# Redesigning a minibinder against an isochorismatase

The surface this binder covers includes an exposed strand edge, the helices and loops beside it, and the first few residues of the target's chain. The target is an isochorismatase from Hyphomicrobiales, and the binder is a 93-residue miniprotein. All structures and outcomes here come from a predictive model rather than measurement, and real binding may differ.

Target sequence: MLFPNFSLGEGYEHAPPASNRQITPYLPSGRFRTGLPVAGLAVETGDLFYACPRASVFHCTSLDADLRTRGVNTLVMAGISTTGVVLSSVAWACDADYDLRLVEDCCYDPDQDAHEALFRSGFGGRVQVVSGVR

Starting binder: GLLNFVLVGEVDEDDEDSFTGRFFELEVDDDDEDDEDVRLFRRFNRALEERAASLAEIVLEANREPGSKAVLLIVVQIAVPKGRLRPKREYTQ

Backbone model:
């Protein structure tokens, strides 16, 4: 199984400059260095871990290469937050020519208006919108 | 810490009508229960549990399309207080 995890490195080697206003407010906390995505995760044979230095799970990771090696061309996507990691990862994967299915009722954001606007028109033709309630 | 994970479900190479995914329940300290991000993540995690069979079916249907090979990609990036997650169950259809 594939586990991308937000990670800036143990010494913040990958921390962004001040121009990245999304991530820089978290740096004083000392968080997001390294580690497992969940404490006590039982690692299984074939599990792959990706250190993701930015919001898109594809940016500066081998995730795209590993998916392509496996012959994967279609992503059924869900997540939290819609305006954050989902938006950034959808944009990246669309430009990488993946077929994208975004599960609307498995995406969440504290900004409900922005979430609804993205599904109404903001994602546009980048995704096929699907529902987990069938 | 902030959890940024992808739950990738895959079709079994020996049985193309079979899907396996892993789902996790967040355990957090009581002092963190008022945190908006923790509440939002719990709602999201409950939604995934309730819809696990439907999500698997969406992936299987996509994978049956000509020239398509599909996976489930669940992306999470939220600021979760120092706590722990543990695996709750694997879902197999």

Each mutant is built on the running best and compared with it. Residues belong to the binder unless marked as the target's.

## 1. V6M+L85V

Does V6M+L85V leave the binder's predicted affinity intact? Yes, it is about the same, and the starting design remains the running best.

V6, in the first strand, rests against target P4 and V57, whereas the longer methionine finds no lasting partner. In the fourth strand, valine reaches target V38 just as L85 does, so a shorter hydrophobic side chain seems sufficient there.

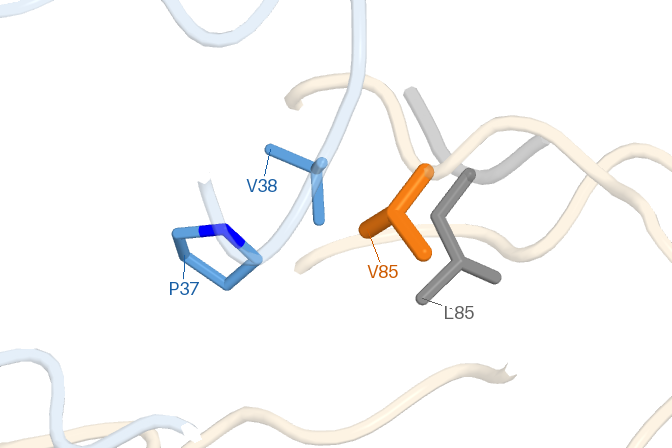
L85V beside target P37 and V38, with the old side chain gray, the new one orange and target residues blue. Dashes in these pictures mark polar contacts in a single prediction; only those that persist from model to model count as bonds in the text.

## 2. S68I+P81M

Does the S68I+P81M mutant show higher predicted affinity than the running best? No, the two are comparable, and neither replacement is kept.

Both positions lie in loops. Isoleucine lacks the hydroxyl of S68, so a hydrogen bond to target T74 becomes a nonpolar contact. M81 lies against target R31, which proline only grazes. These small changes may offset each other.

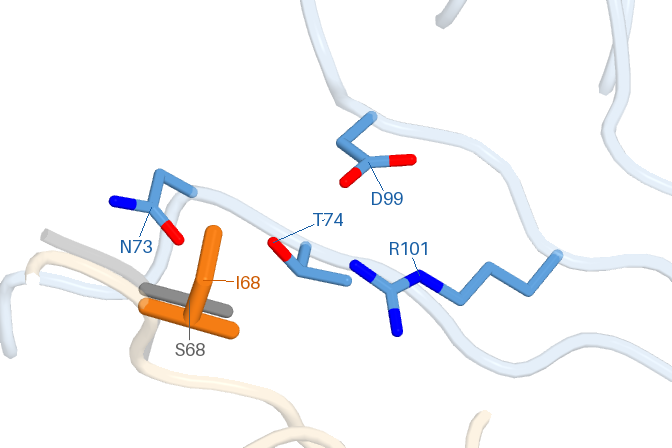
S68I near target N73, T74, D99 and R101.

## 3. I74V+V76E

Is I74V+V76E a neutral change as far as predicted binding goes? No, it is beneficial, and this mutant becomes the running best.

Both replacements sit in the third strand, which pairs with the target's strand edge. V74 keeps isoleucine's contact with target A78. E76 settles against target I80, which valine only brushes, perhaps using the nonpolar stem of its side chain. Elsewhere, D37 gains a salt bridge with target R31. Neither replacement can be credited alone.

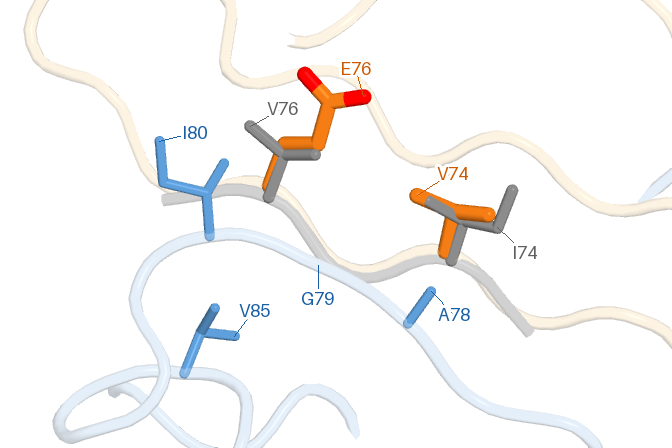
I74V and V76E with target A78, G79, I80 and V85.

## 4. R22Q+L48K

Assume R22Q+L48K is introduced. Is binding predicted to drop? Yes, sharply, and the mutant is discarded.

R22, in the second strand, forms salt bridges with target E44 and D47, and uncharged glutamine loses both. L48, in the helix, leans on target C106, while lysine makes no stable contact. Removing a charge pairing and putting a charge at a hydrophobic position could each be costly.

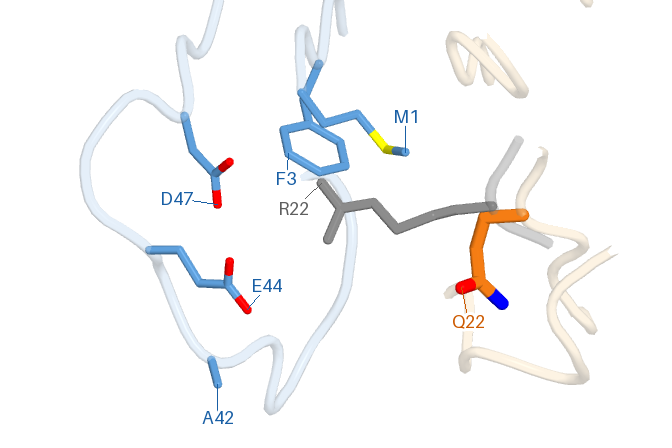
R22Q near target M1, F3, E44 and D47.

## 5. E49L+E61D+V80S

Does E49L+E61D+V80S preserve the predicted affinity? No, it drops, so the running best stands.

Helix position 49 stays clear of the target with either side chain. Further along, the shorter D61 loses glutamate's salt bridge with target R134. In a loop, S80 gains a backbone hydrogen bond to target R31, which valine hardly reaches. The lost bridge may matter, as may the weakened hold on target M1 and F3.

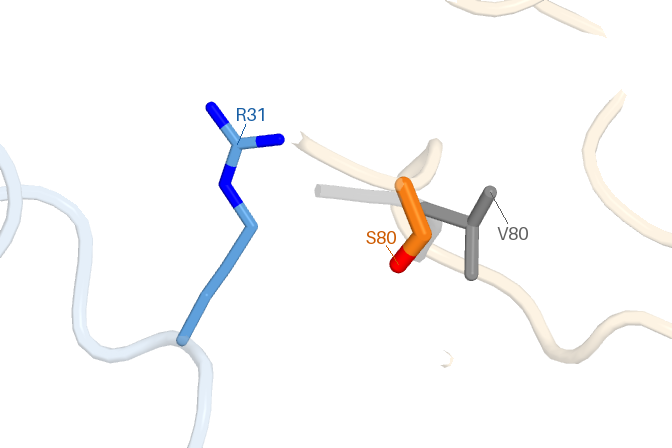
V80S beside target R31.

## 6. G21F+A79R+K82G

Is the G21F+A79R+K82G mutant expected to bind more tightly than the running best? Yes, and all three replacements are carried forward in the new running best.

In the loop after the third strand, A79 touches target F32 and bonds through its backbone to target R31. The long R79 instead lies against target Y26. G82 makes only a faint contact with target R31, where lysine has none, and F21 in the second strand loses glycine's faint contact with target M1. Meanwhile, N4 gains hydrogen bonds to the backbone of target F6 and R54. The benefit may come partly from this better-seated first strand.

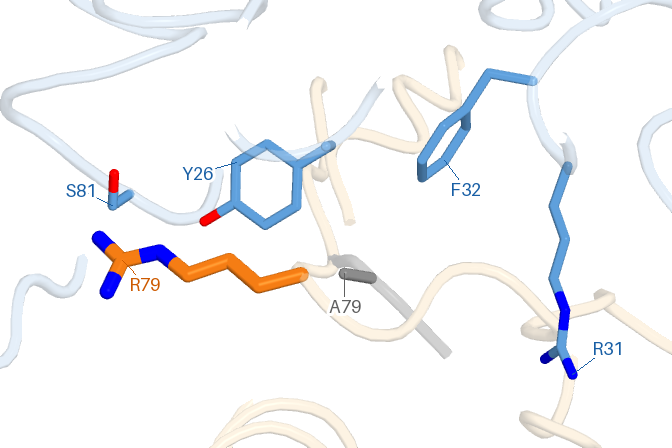
A79R among target Y26, R31, F32 and S81.

## 7. L3F+L7W+L85S

Is L3F+L7W+L85S neutral for modelled binding? No, it is strongly detrimental and is set aside.

In the first strand, L3 fits against target F32, which the bulkier phenylalanine only skims, although W7 gains contact with target F3. S85 still touches target V38, but its backbone pairing moves from target P37 to A39. N4 also loses its bonds to target R54 and A55. The larger rings and the small polar serine may together unsettle this side of the interface.

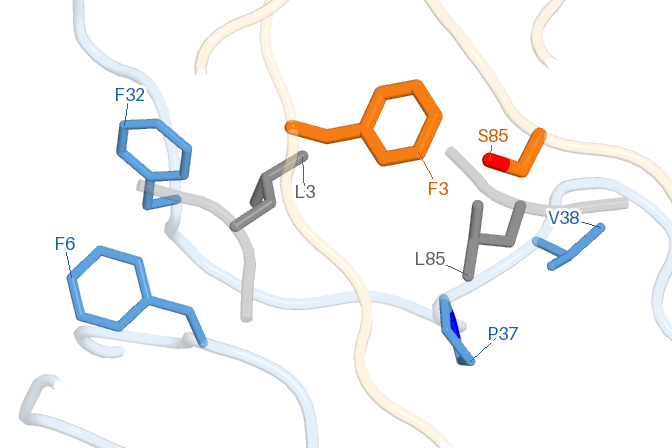
L85S and L3F with target F6, F32, P37 and V38.

## 8. E10A+E27T+E76R

Suppose E10A+E27T+E76R is introduced. Is binding predicted to weaken? Yes, it is, and the running best is unchanged.

E10, in the first strand, forms a salt bridge with target R70 and a hydrogen bond to the backbone of target M1. Alanine can make neither. Position 27 remains away from the target, and R76 keeps the contact with target I80. Losing the E10 anchor is a plausible cause, though the charge reversal at 76 may contribute.

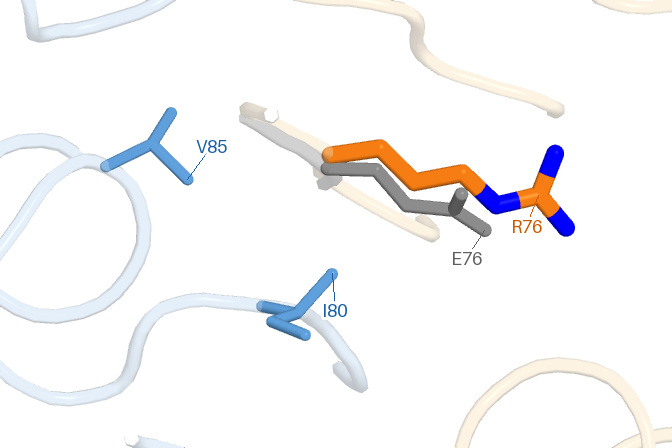
E76R beside target I80 and V85.

## 9. L48S+K69L

Does L48S+K69L leave the computed affinity intact? No, it falls steeply, and both replacements are dropped.

The small polar S48 loses leucine's contact with target C106. At the start of the third strand, L69 retains the backbone pairing with target N73 and T74 but lacks lysine's hydrogen bond to the backbone of target R70. This is another large loss with a polar residue at 48, which suggests a hydrophobic one suits the position.

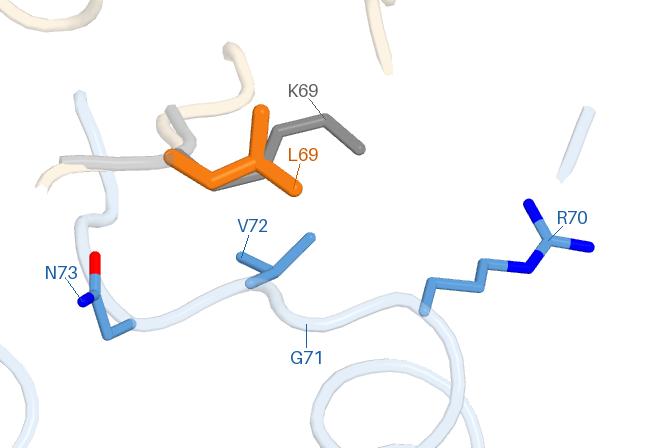
K69L beside target R70, G71, V72 and N73.

## 10. K69R+E76V

Does the K69R+E76V mutant improve on the predicted affinity of the running best? No, it is comparable and is not adopted.

R69 keeps the strand pairing but also gives up the bond to target R70, so that bond alone probably does not explain the previous drop. V76 touches target I80 as glutamate does, suggesting that a negative charge is not essential here.

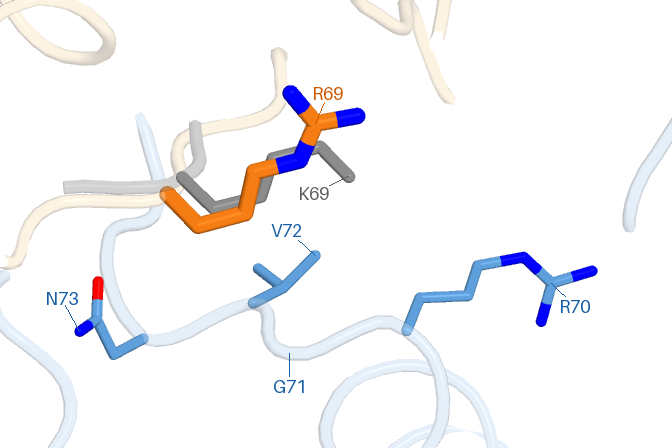
K69R next to target R70, G71, V72 and N73.

## 11. F44Y+A70R

Is F44Y+A70R a neutral change for predicted binding? No, it is highly detrimental, and the running best stays.

F44, in the helix, nestles among target G79, I80, C106 and Y108. Tyrosine adds hydrogen bonds to the backbone of target G79 and C106 but loses target Y108. In the third strand, A70 sits against target T74, which arginine only grazes. Burying a hydroxyl can cost more than its bonds repay, and arginine may fit poorly; either could explain the result.

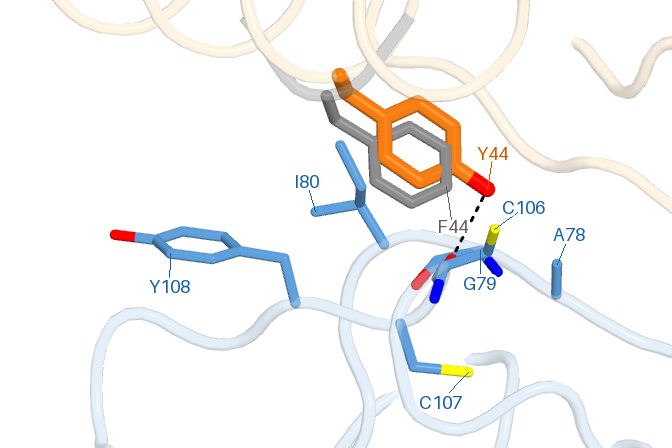
F44Y among target G79, I80, C106 and Y108.

## 12. L2F+K69R

Assume L2F+K69R is introduced. Is binding predicted to drop? No, it is expected to stay level, and the mutant is not kept.

Near the binder's N-terminus, F2 retains leucine's contact with target F6 and trades target Y26 for Q22, so this loop position seems to have room for a ring. R69 again preserves the backbone pairing without the bond to target R70.

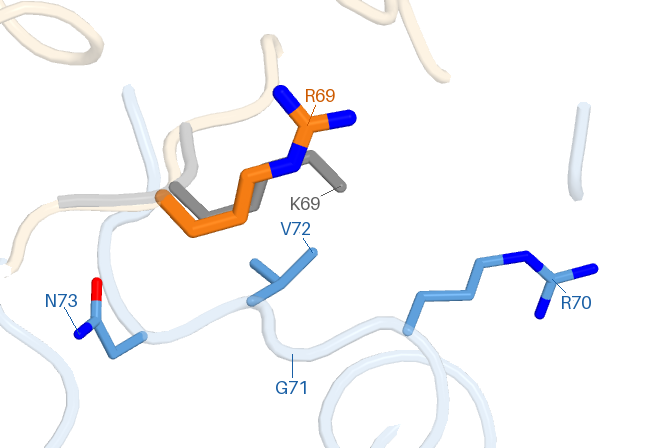
K69R with target R70, G71, V72 and N73.

## 13. R51S+I58V+A70P

Does R51S+I58V+A70P preserve the modelled affinity? Yes, it holds about steady, and the running best is retained.

In the helix, S51 loses arginine's salt bridge with target D105, and the shorter V58 keeps target V76 but lets go of target V103 and V130. Even L48 slips away from target C106. Compact P70 maintains alanine's contact with target T74. The contacts do not explain why these losses cost so little.

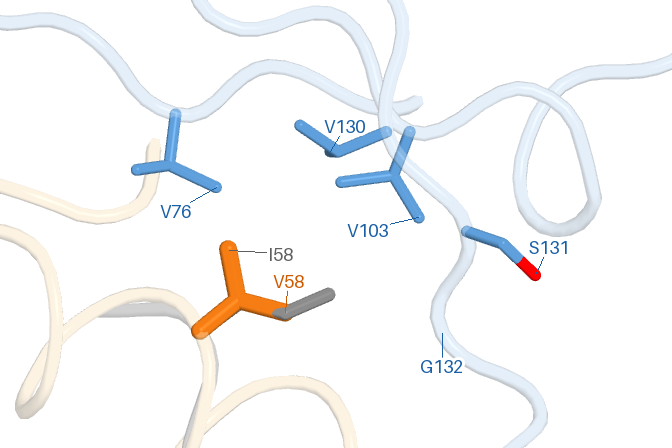
I58V near target V76, V103 and V130.

## 14. V6R+E10R+L85A

Does the V6R+E10R+L85A mutant show enhanced predicted affinity? No, it is diminished, and the mutant is rejected.

R6 loses valine's backbone pairing with target P4 and its contact with target V57. R10 loses glutamate's bonds to target M1 and R70, and like charges may now repel. A85 still touches target V38 but, as with serine, pairs with target A39 instead of P37. N4 loses hydrogen bonds too, suggesting that the first strand has loosened.

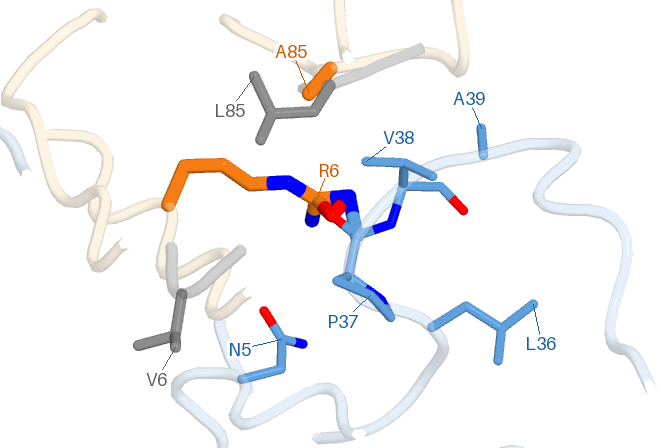
V6R and L85A near target N5, P37, V38 and A39, with the old binder laid onto the new pose.

## 15. L48N+S68L

Is L48N+S68L neutral as far as computed binding goes? No, it is detrimental, and neither replacement is kept.

N48 hardly reaches target C106, and L68 gives up serine's hydrogen bond to target T74 for a few glancing contacts. The mutant with I68 loses that bond without evident harm, so suspicion falls more on the polar residue at 48.

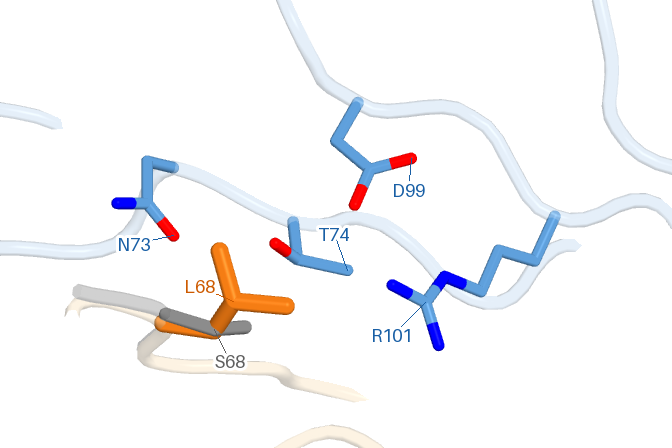
S68L near target N73, T74, D99 and R101.

## 16. E76K+R79K+P87G

Suppose E76K+R79K+P87G is introduced. Is binding expected to fall? Yes, it is, so the running best stands.

K76 still touches target I80, but K79 only brushes target Y26, where arginine rests. In the fourth strand, glycine loses the contacts that P87 makes with target V38 and L41. Removing proline's ring takes away both nonpolar surface and rigidity, a plausible cause. A positive charge at 76 also accompanies a decline again.

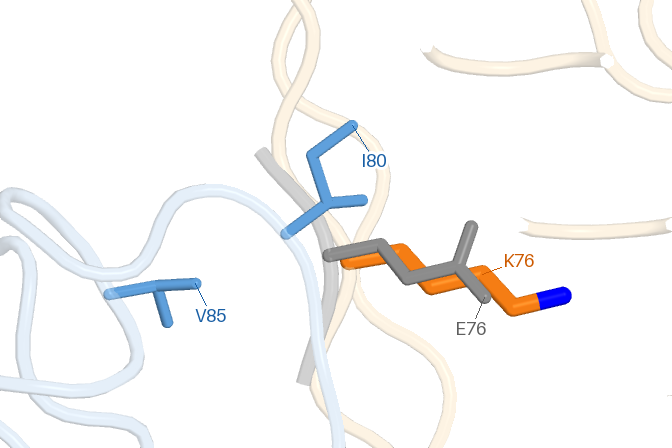
E76K beside target I80 and V85.

## 17. V71K+E76Y+R79P

Does V71K+E76Y+R79P leave the predicted affinity intact? Yes, although the binder shifts on the target, and the mutant is not adopted.

In the third strand, K71 keeps valine's contact with target V72 and its backbone bonds to target T74 and V76, which need no particular side chain. Y76 only skims target I80, and P79 loses target Y26. N4 also loses bonds, while F5 gains contacts with target F6 and A55 that may compensate.

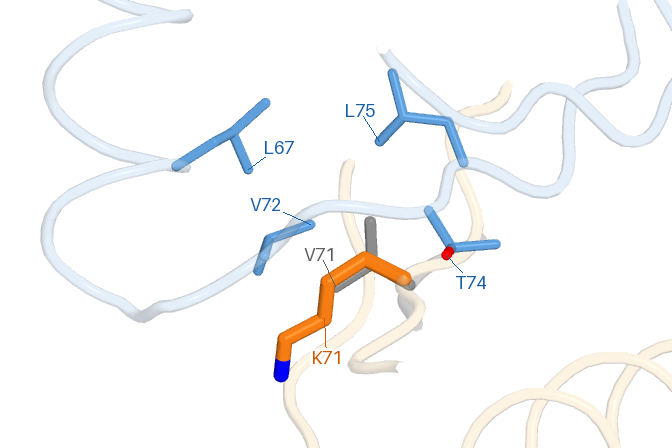
V71K near target L67, V72, T74 and L75.

## The best design and what the predictions favor

The best design overall is mutant 6, carrying G21F+I74V+V76E+A79R+K82G. It is predicted to bind far better than the starting design, with a confidently modelled interface.

Final binder: GLLNFVLVGEVDEDDEDSFTFRFFELEVDDDDEDDEDVRLFRRFNRALEERAASLAEIVLEANREPGSKAVLLVVEQIRVPGGRLRPKREYTQ

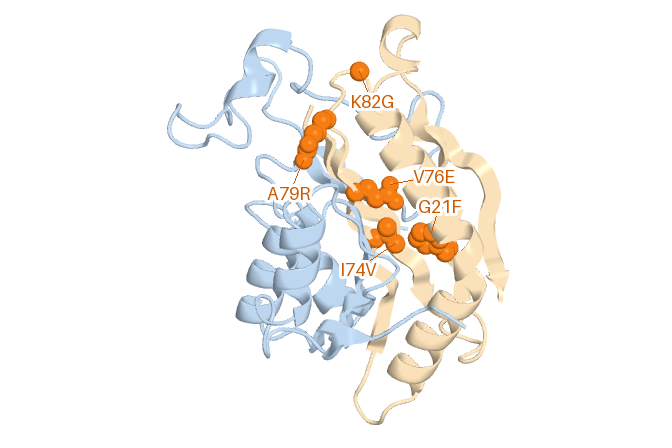
The final complex, with the target pale blue, the binder pale orange and side chains that differ from the start as orange spheres.

The predictions favor a binder strand whose residues 69 to 77 pair with the backbone of target N73 to I80, with hydrophobic L73 and V75 against the target and a compact residue at 70. Beside it, they favor a helix that presents phenylalanine at 44 and leucine at 48 to the patch around target C106. On the other flank, they favor a first strand held by N4's hydrogen bonds, with moderately sized hydrophobic residues at 3 and 6. Nearby, leucine or valine at 85 and proline at 87 suit target V38.

The favored charges are E10 facing target R70 and R22 facing target E44, while the salt bridge from R51 appears dispensable. Because every mutant combines replacements, the warnings are inferences. The predictions argue against polar residues at 48, very small ones at 85 or 87, positive charge at 6, 10 or 76, and tyrosine at 44 together with arginine at 70.